Engineer: The binder covers an exposed strand, the loop after it and one face of the neighbouring helix on the putative sigma 54 modulation protein/30S ribosomal protein S30EA from Methylococcaceae.

The target sequence is: MIIDIQARNFSLTEALRGYVVKRINSALTGNNDYIQRIVVRLSDVNGPKGGIDKRCHIQVVIPHQPDVVIDDVECNLYAAVDIAANRAGCTVSRHVAKYRRHNRSMRSFDSSMSPV

The starting design, an 86-residue minibinder, is: PSAEEYFEEMKRRMEEAARARGLEGARLTARLDHAPGGWVVFTLRIEEDGDQMSSALAVLERELDDEIFEDIIRSNRRNLDDFANR

Predicted structure:
Amino acid sequence: MIIDIQARNFSLTEALRGYVVKRINSALTGNNDYIQRIVVRLSDVNGPKGGIDKRCHIQVVIPHQPDVVIDDVECNLYAAVDIAANRAGCTVSRHVAKYRRHNRSMRSFDSSMSPV
Amino acid sequence: PSAEEYFEEMKRRMEEAARARGLEGARLTARLDHAPGGWVVFTLRIEEDGDQMSSALAVLERELDDEIFEDIIRSNRRNLDDFANR
């Protein structure tokens, strides 16, 4: 599993890199084997104006599955990372649970028995 | 190869790739960091004319191999292409 953190015209400090790795790893614990790549794109949308202007975009690449894409904007970059990572973790867990169920037992869903 | 050996090879390849793209005047800086949980982080920063782009690629050290390293190189080459075409 690779975590790719990208920033354009934005300082990617050591503290920020470490925080993103920590939060992504924590959010996706238990699903690492299903994930090929995670792309985290960080930006400052409004610059000096302030407000709700820190963006965290997360793309989770899962082999043979549609990508999970989360996009969050907050007034604090660490908050954007937290919220986006949590949402990514929840969505990935739902996708993985669906994948496991699909592989294990689909025979029991025969629905041809509806008489109405 | 160790994470340090992969990092030295990444630096060599990225300097060459930057020259191939006309980025000789750009400042490239690279770092190798270790993060909690057994992660290693390869960071490449490109600066030219007040513009900057950074990429940090994190992988579990125990999973680091030639295949993952080539993915890291491929990702960094894409970032150089994007920067050259800004």

How do they fit together?

Analyst: All structures and binding effects here are computed by a model, with nothing measured. The binder's third strand pairs with the target's exposed strand, joining binder Gln52, Ser54, Ala56 and Ala58 to target Asn9, Ala7, Ile5 and Ile3 through backbone hydrogen bonds. The binder's first two strands face the target helix, and its second helix reaches target Ile2 and Arg37. Each trial makes a substitution in the template, meaning the best design so far, and is judged against it.

Engineer: What does A56S do in the binder's third strand?

Analyst: It ranks worse. Ala56 rests against target Ile5 and Arg17. Serine preserves the backbone bond and the Arg17 contact but loses the packing with Ile5, and binder Ser54 and Asp71 lose packing too. A hydroxyl probably suits this nonpolar spot less well than a plain methyl group.

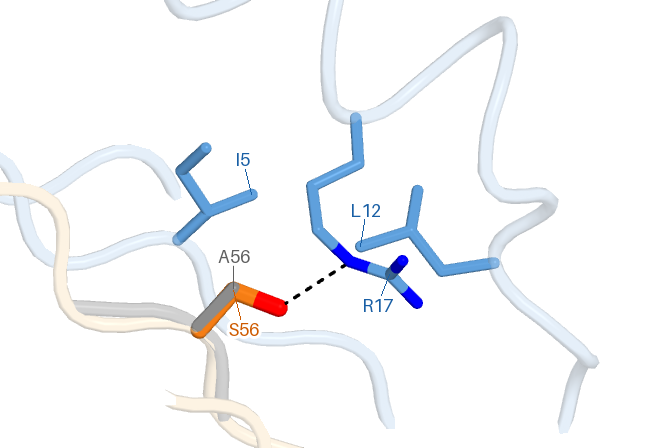
A56S is shown with target Ile5, Leu12 and Arg17, with the old side chain gray, the new one orange and target residues blue. These views use one predicted model apiece and draw its polar contacts as dashes; only those that persist from model to model count as bonds in the text.

Engineer: And S54N, on the same strand?

Analyst: That scores far below the template. Ser54 pairs with target Ala7 and sits against Leu12, whereas the variant cannot be placed reliably. Asparagine's longer amide may fit poorly there, though that is only an inference.

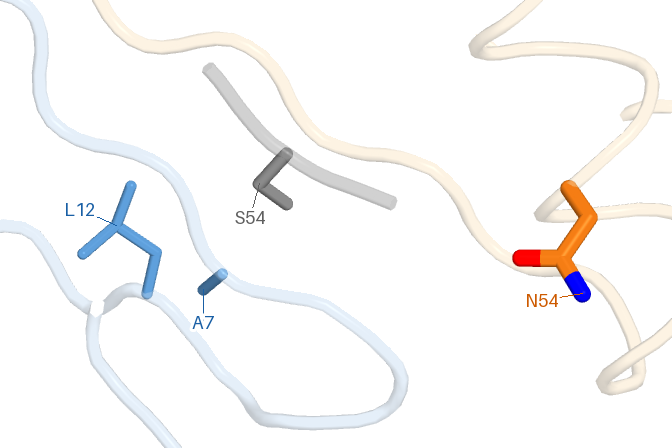
S54N is overlaid on the template's pose beside target Ala7 and Leu12.

Engineer: How does D33F fare in the first strand?

Analyst: It is predicted to bind more weakly. Binder Asp33 forms a salt bridge with target Arg17, which phenylalanine can only lean on. Binder Thr43 also loses its hydrogen bond to Arg17, and binder Arg31 its bridge to target Glu14. The ring apparently cannot replace this polar network.

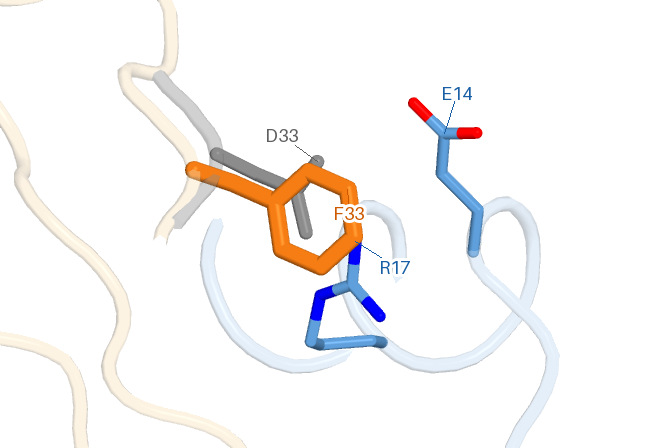
D33F appears with target Glu14 and Arg17.

Engineer: What about D51G, where the third strand begins?

Analyst: It scores below the template. Asp51 only grazes target Asn9, but glycine makes no lasting contact, and binder Gln52 loses a hydrogen bond to Asn9. Glycine's flexibility may loosen this end of the strand.

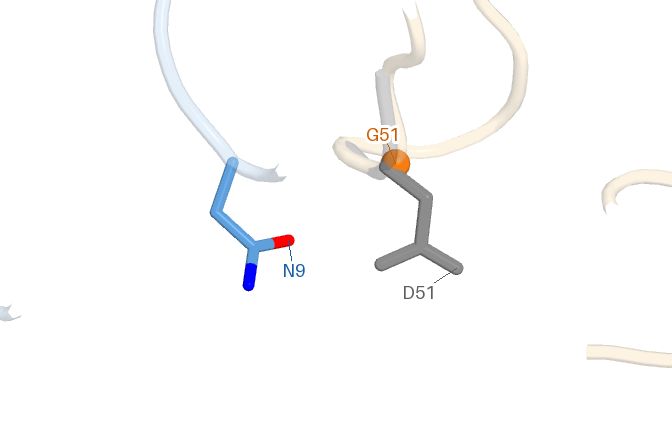
D51G is shown beside target Asn9.

Engineer: E63Y changes the loop after that strand. What happens?

Analyst: The design ranks far worse. Glu63 hydrogen-bonds to the backbone of target Met1, and with tyrosine no dependable complex emerges. The carboxylate may help secure the target's amino terminus, or the ring may disturb the binder's loop.

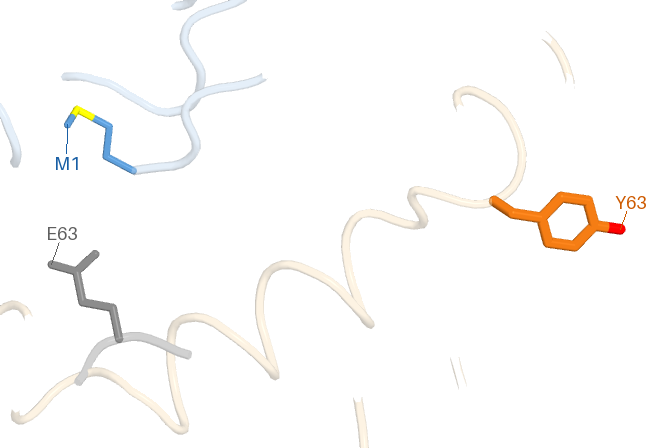
E63Y is laid onto the template's pose near target Met1.

Engineer: What comes of M53W in the third strand?

Analyst: It ranks better and becomes the template. Met53 merely brushes target Ala7 and Arg8, while tryptophan lies against Arg8. A broad aromatic ring suits arginine's flat, positively charged end, which plausibly explains the gain. It comes even though binder Arg31 loses its bridge to target Glu14, and binder Gln52 its packing with target Asn9.

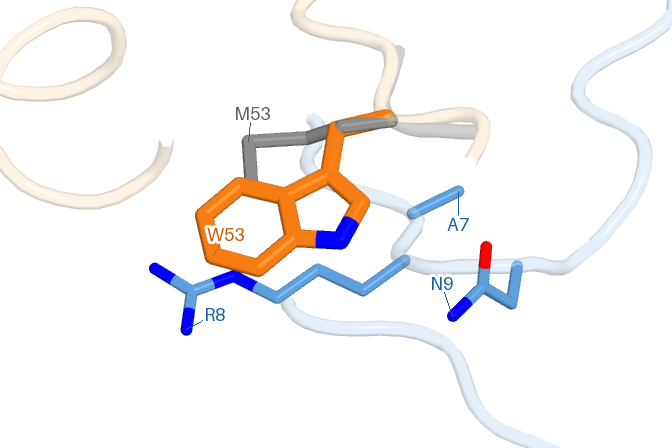
M53W appears with target Ala7, Arg8 and Asn9.

Engineer: How about T43V in the second strand?

Analyst: It scores about level with the template, so threonine stays. Valine has a similar shape and still touches target Arg17, but cannot hydrogen-bond to it. Binder Ala56 gains packing with target Ile5, while binder Ser55 loses its bond to target Asp4. Threonine's hydroxyl seems dispensable.

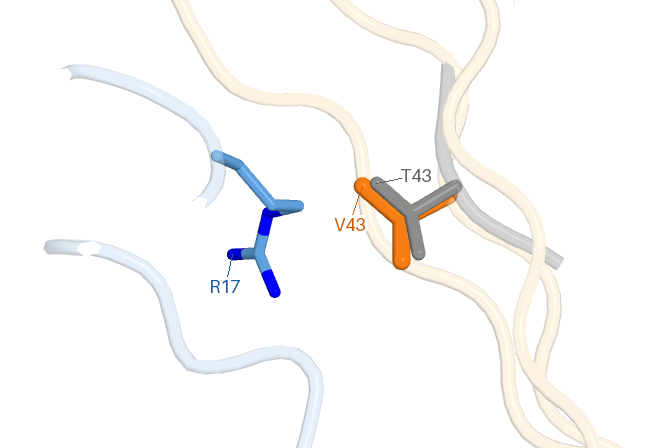
T43V is shown next to target Arg17.

Engineer: Back in the first strand, what does D33E give?

Analyst: The ranking is essentially unchanged, and aspartate remains. Glutamate keeps the salt bridge with target Arg17 and adds contact with target Glu14, whose like charge stays close. Set beside phenylalanine, this suggests that negative charge matters more here than exact length.

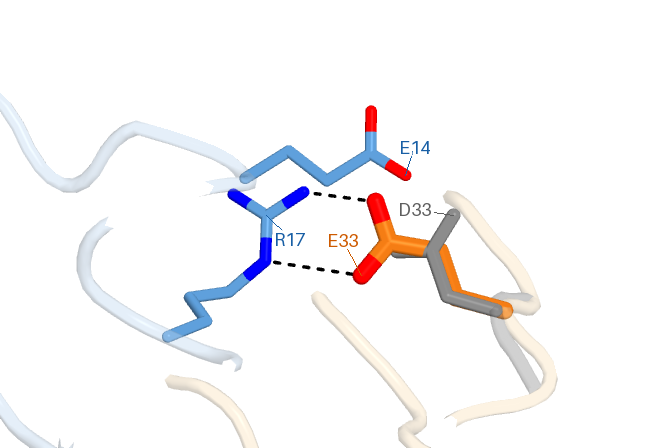
D33E is drawn with target Glu14 and Arg17.

Engineer: And G50H, in the loop before the third strand?

Analyst: It is predicted to bind far more weakly. Gly50 hardly meets target Asn9, and the variant's placement is uncertain, so contacts do not explain the drop. The turn may need a backbone shape that glycine adopts most easily.

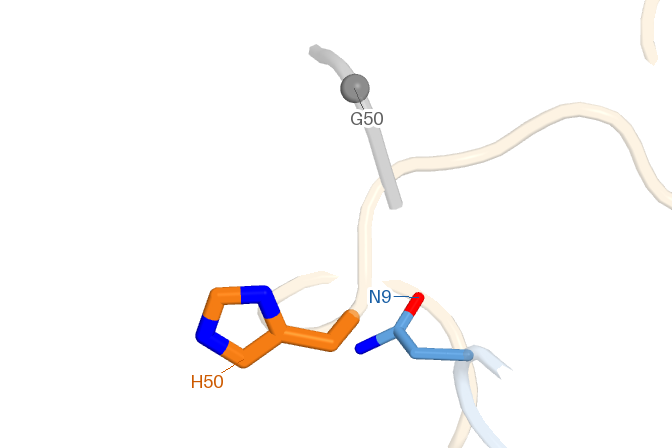
G50H is superimposed on the template's pose near target Asn9.

Engineer: What does N79L do in the second helix?

Analyst: It ranks about the same and is not kept. Asn79 hydrogen-bonds to target Gln6, while leucine finds no consistent partner. Binder Arg31 regains its bridge to target Glu14, so the lost bond may be either minor or offset.

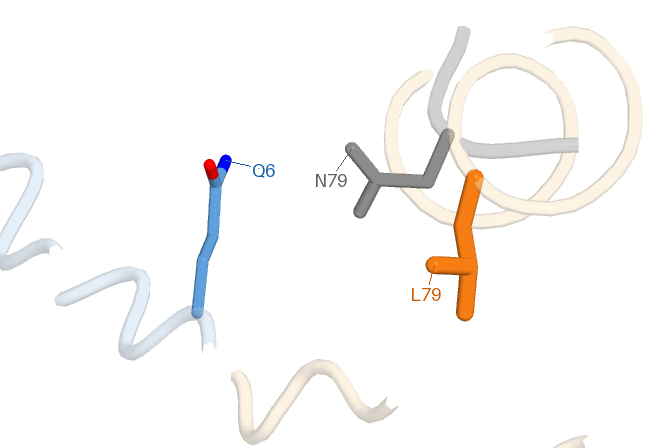
N79L is shown with target Gln6.

Engineer: And S75W, a turn earlier on that helix?

Analyst: That ranks far worse. Ser75's hydrogen bond to target Arg37 gives way to ring packing. Binder Trp53 gains contact with target Gln6, but binder Asp82 loses a salt bridge with target Arg8. The bulky ring may shift how the helix sits, so tryptophan beside arginine is no general recipe.

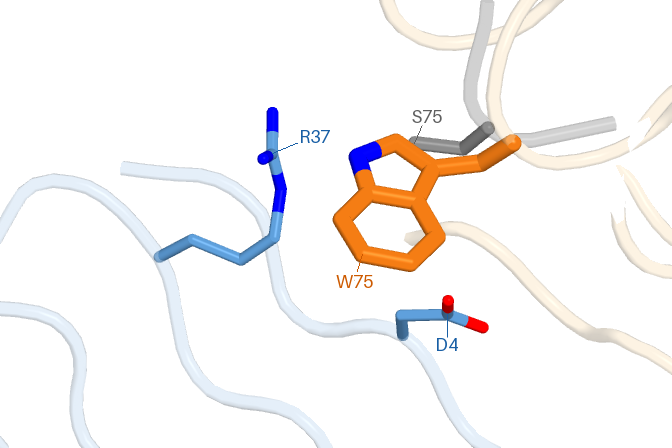
S75W appears with target Asp4 and Arg37.

Engineer: How does S54T compare, in the third strand?

Analyst: It roughly ties with the template, which keeps serine. Threonine retains the backbone bond to target Ala7 and the packing with Leu12. Among other shifts, binder Val41 replaces Thr43 against target Arg17. Given the asparagine result, this site seems to prefer a short side chain, perhaps with a hydroxyl.

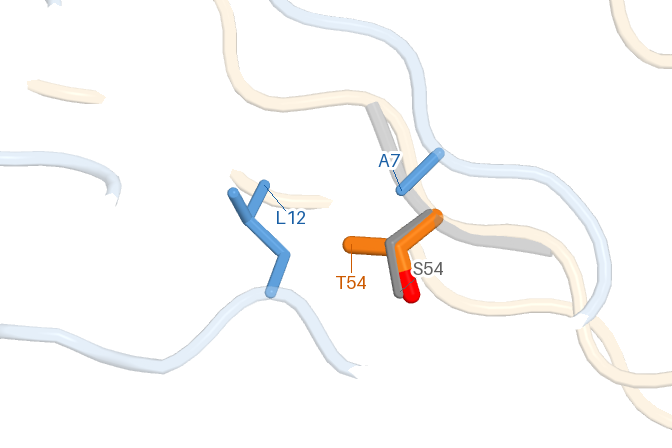
S54T is drawn beside target Ala7 and Leu12.

Engineer: What about L57T, further along?

Analyst: It scores below the template. Leu57 lies against target Asp4, whereas threonine only skims target Ile2, Ile3 and Asp4. Binder Gln52 and Trp53 gain packing, but Asp71, Ser75 and Asp82 in the binder's second helix all lose target contacts. Leucine's nonpolar bulk may help position that helix.

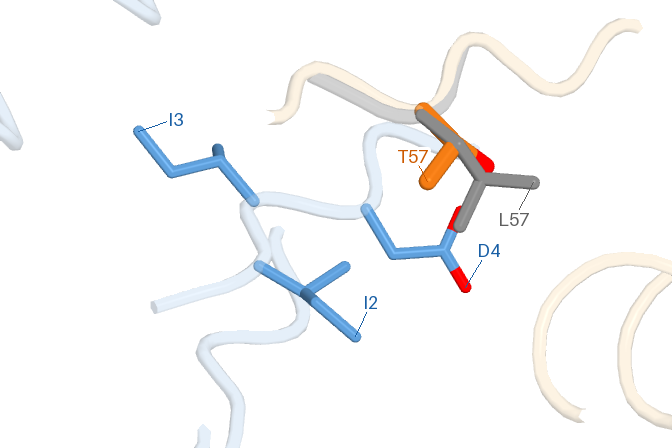
L57T is shown with target Ile2, Ile3 and Asp4.

Engineer: Where does W39F, in the second strand, land?

Analyst: Predicted binding is about the same, and tryptophan stays. Phenylalanine still covers target Ile3, Val21 and Asn25 but no longer reaches Met1, while binder Ala35 picks up contact with target Val21. Either ring appears sufficient for this largely nonpolar patch.

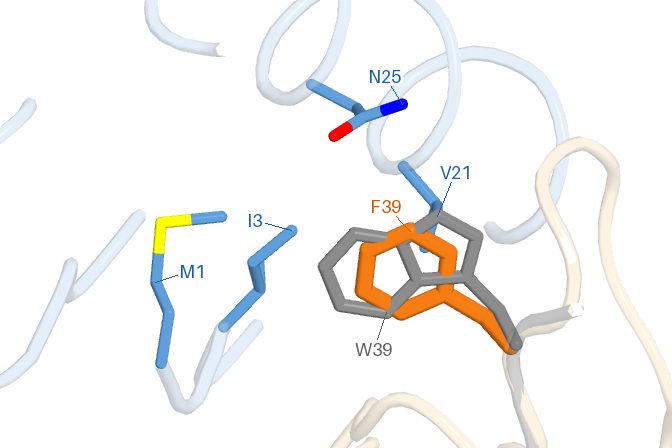
W39F appears with target Met1, Ile3, Val21 and Asn25.

Engineer: And A58G in the third strand?

Analyst: It ranks worse. The backbone bond to target Ile3 survives, and binder Arg31 even regains its bridge to target Glu14, so the contacts offer no explanation. Glycine generally destabilizes strands, which could be the cost.

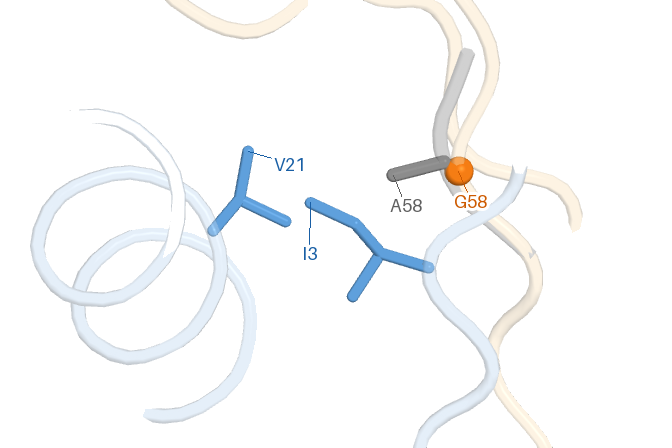
A58G is drawn with target Ile3 and Val21.

Engineer: What does Q52L change, near that strand's other end?

Analyst: It scores much like the template and is set aside. Leucine makes the same hydrogen bonds to target Asn9 as glutamine. They use the binder's backbone, which probably explains why the exchange is tolerated.

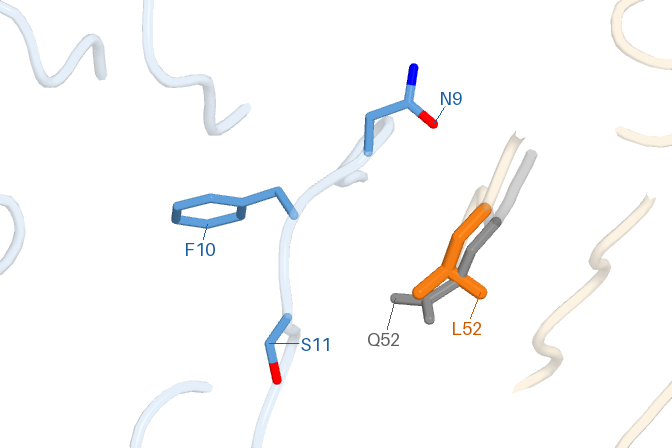
Q52L is shown beside target Asn9, Phe10 and Ser11.

Engineer: How about S55R, in the middle of the strand?

Analyst: It is predicted to bind more tightly, and joins Trp53 in the template. Serine's hydrogen bond to target Asp4 becomes a salt bridge, and the longer arginine lies along target Gln6. It approaches the like charge of target Arg37, but binder Asp71 now bridges to that residue, possibly easing the repulsion. Binder Ala56 gains packing with target Ile5, while binder Ile68 leaves target Ile2. The new charge pairing is a likely source of the gain.

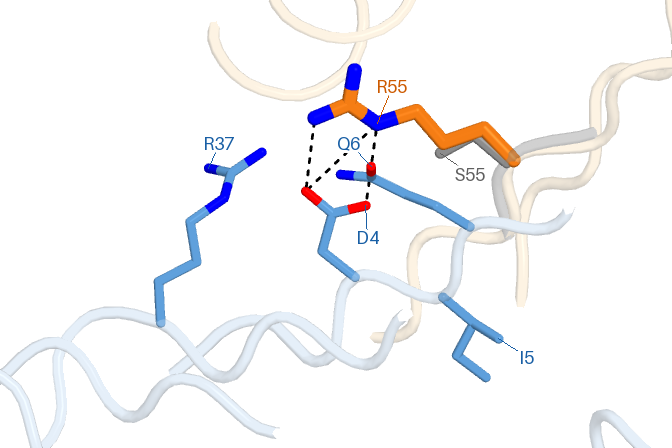
S55R appears with target Asp4, Ile5, Gln6 and Arg37.

Engineer: What does R31I do in the first strand?

Analyst: The ranking hardly moves, so arginine remains. In this template Arg31 makes only glancing contact with target Arg17, as does isoleucine, and binder Asp33 loses its packing with target Glu14. The position seems peripheral.

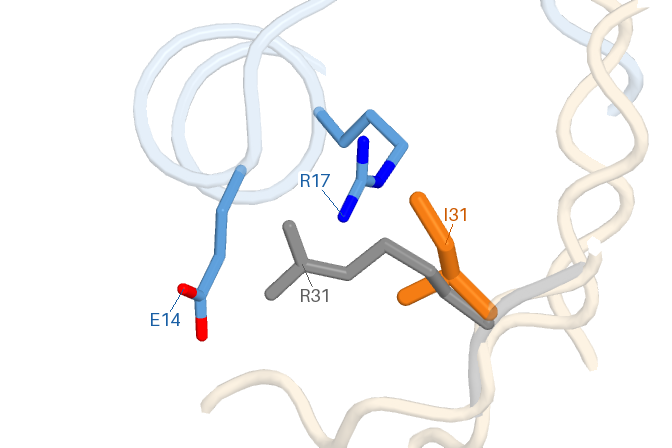
R31I is drawn with target Glu14 and Arg17.

Engineer: And N79D in the second helix?

Analyst: It scores far below the template. Asn79 now scarcely reaches target Arg8, and the variant has no trustworthy placement, leaving the cause unclear. Since leucine is tolerated in the earlier template, the added negative charge is a likelier cause than the missing amide. It might repel binder Asp82, a turn away.

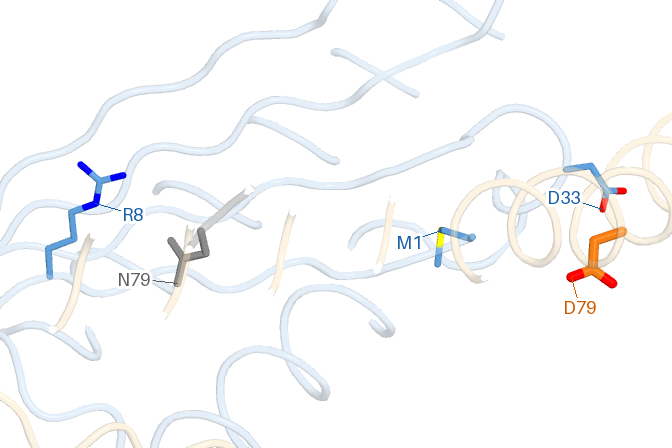
N79D is overlaid on the template's pose with the target's Met1, Arg8 and Asp33.

Engineer: Which design comes out best overall?

Analyst: M53W/S55R, which ranks far better than the start and has a confidently predicted interface. Its sequence is: PSAEEYFEEMKRRMEEAARARGLEGARLTARLDHAPGGWVVFTLRIEEDGDQWSRALAVLERELDDEIFEDIIRSNRRNLDDFANR

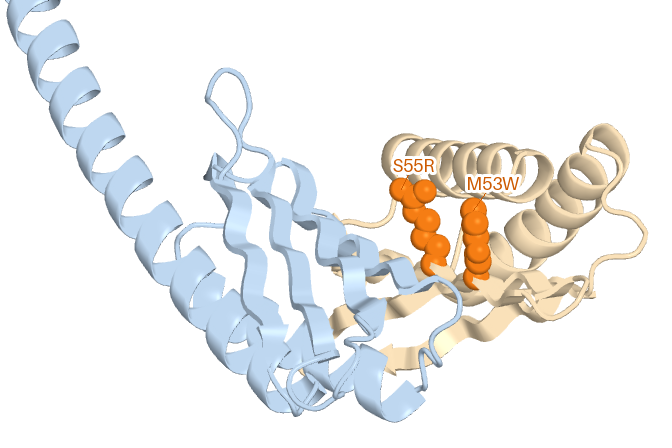
The whole final complex shows the target in pale blue and the binder in pale orange, with the M53W/S55R side chains as orange spheres.

Engineer: So what does this target want from a binder?

Analyst: The predictions favor a strand paired along target Ile3 to Asn9. On one face, it carries large side chains: binder Trp53 against target Arg8, binder Arg55 reaching target Asp4 and Gln6, and binder Leu57 against that same aspartate. On the other face, they favor small ones: serine or threonine at binder position 54, and alanine at 56 and 58.

Against the target helix, they favor an acid at binder position 33 for target Arg17, and an aromatic ring at binder position 39 for the patch around target Val21. The binder's second helix adds polar partners, with Asp71 and Ser75 meeting target Arg37, and Asp82 meeting target Arg8. Binder positions 31, 43 and 52 tolerate the nonpolar replacements tried.

In the binder, the predictions argue against glycine at 51 or 58, small polar residues at 56 or 57, and phenylalanine at 33. The steepest predicted losses come from rings in place of Gly50, Glu63 or Ser75, asparagine at 54, and aspartate at 79.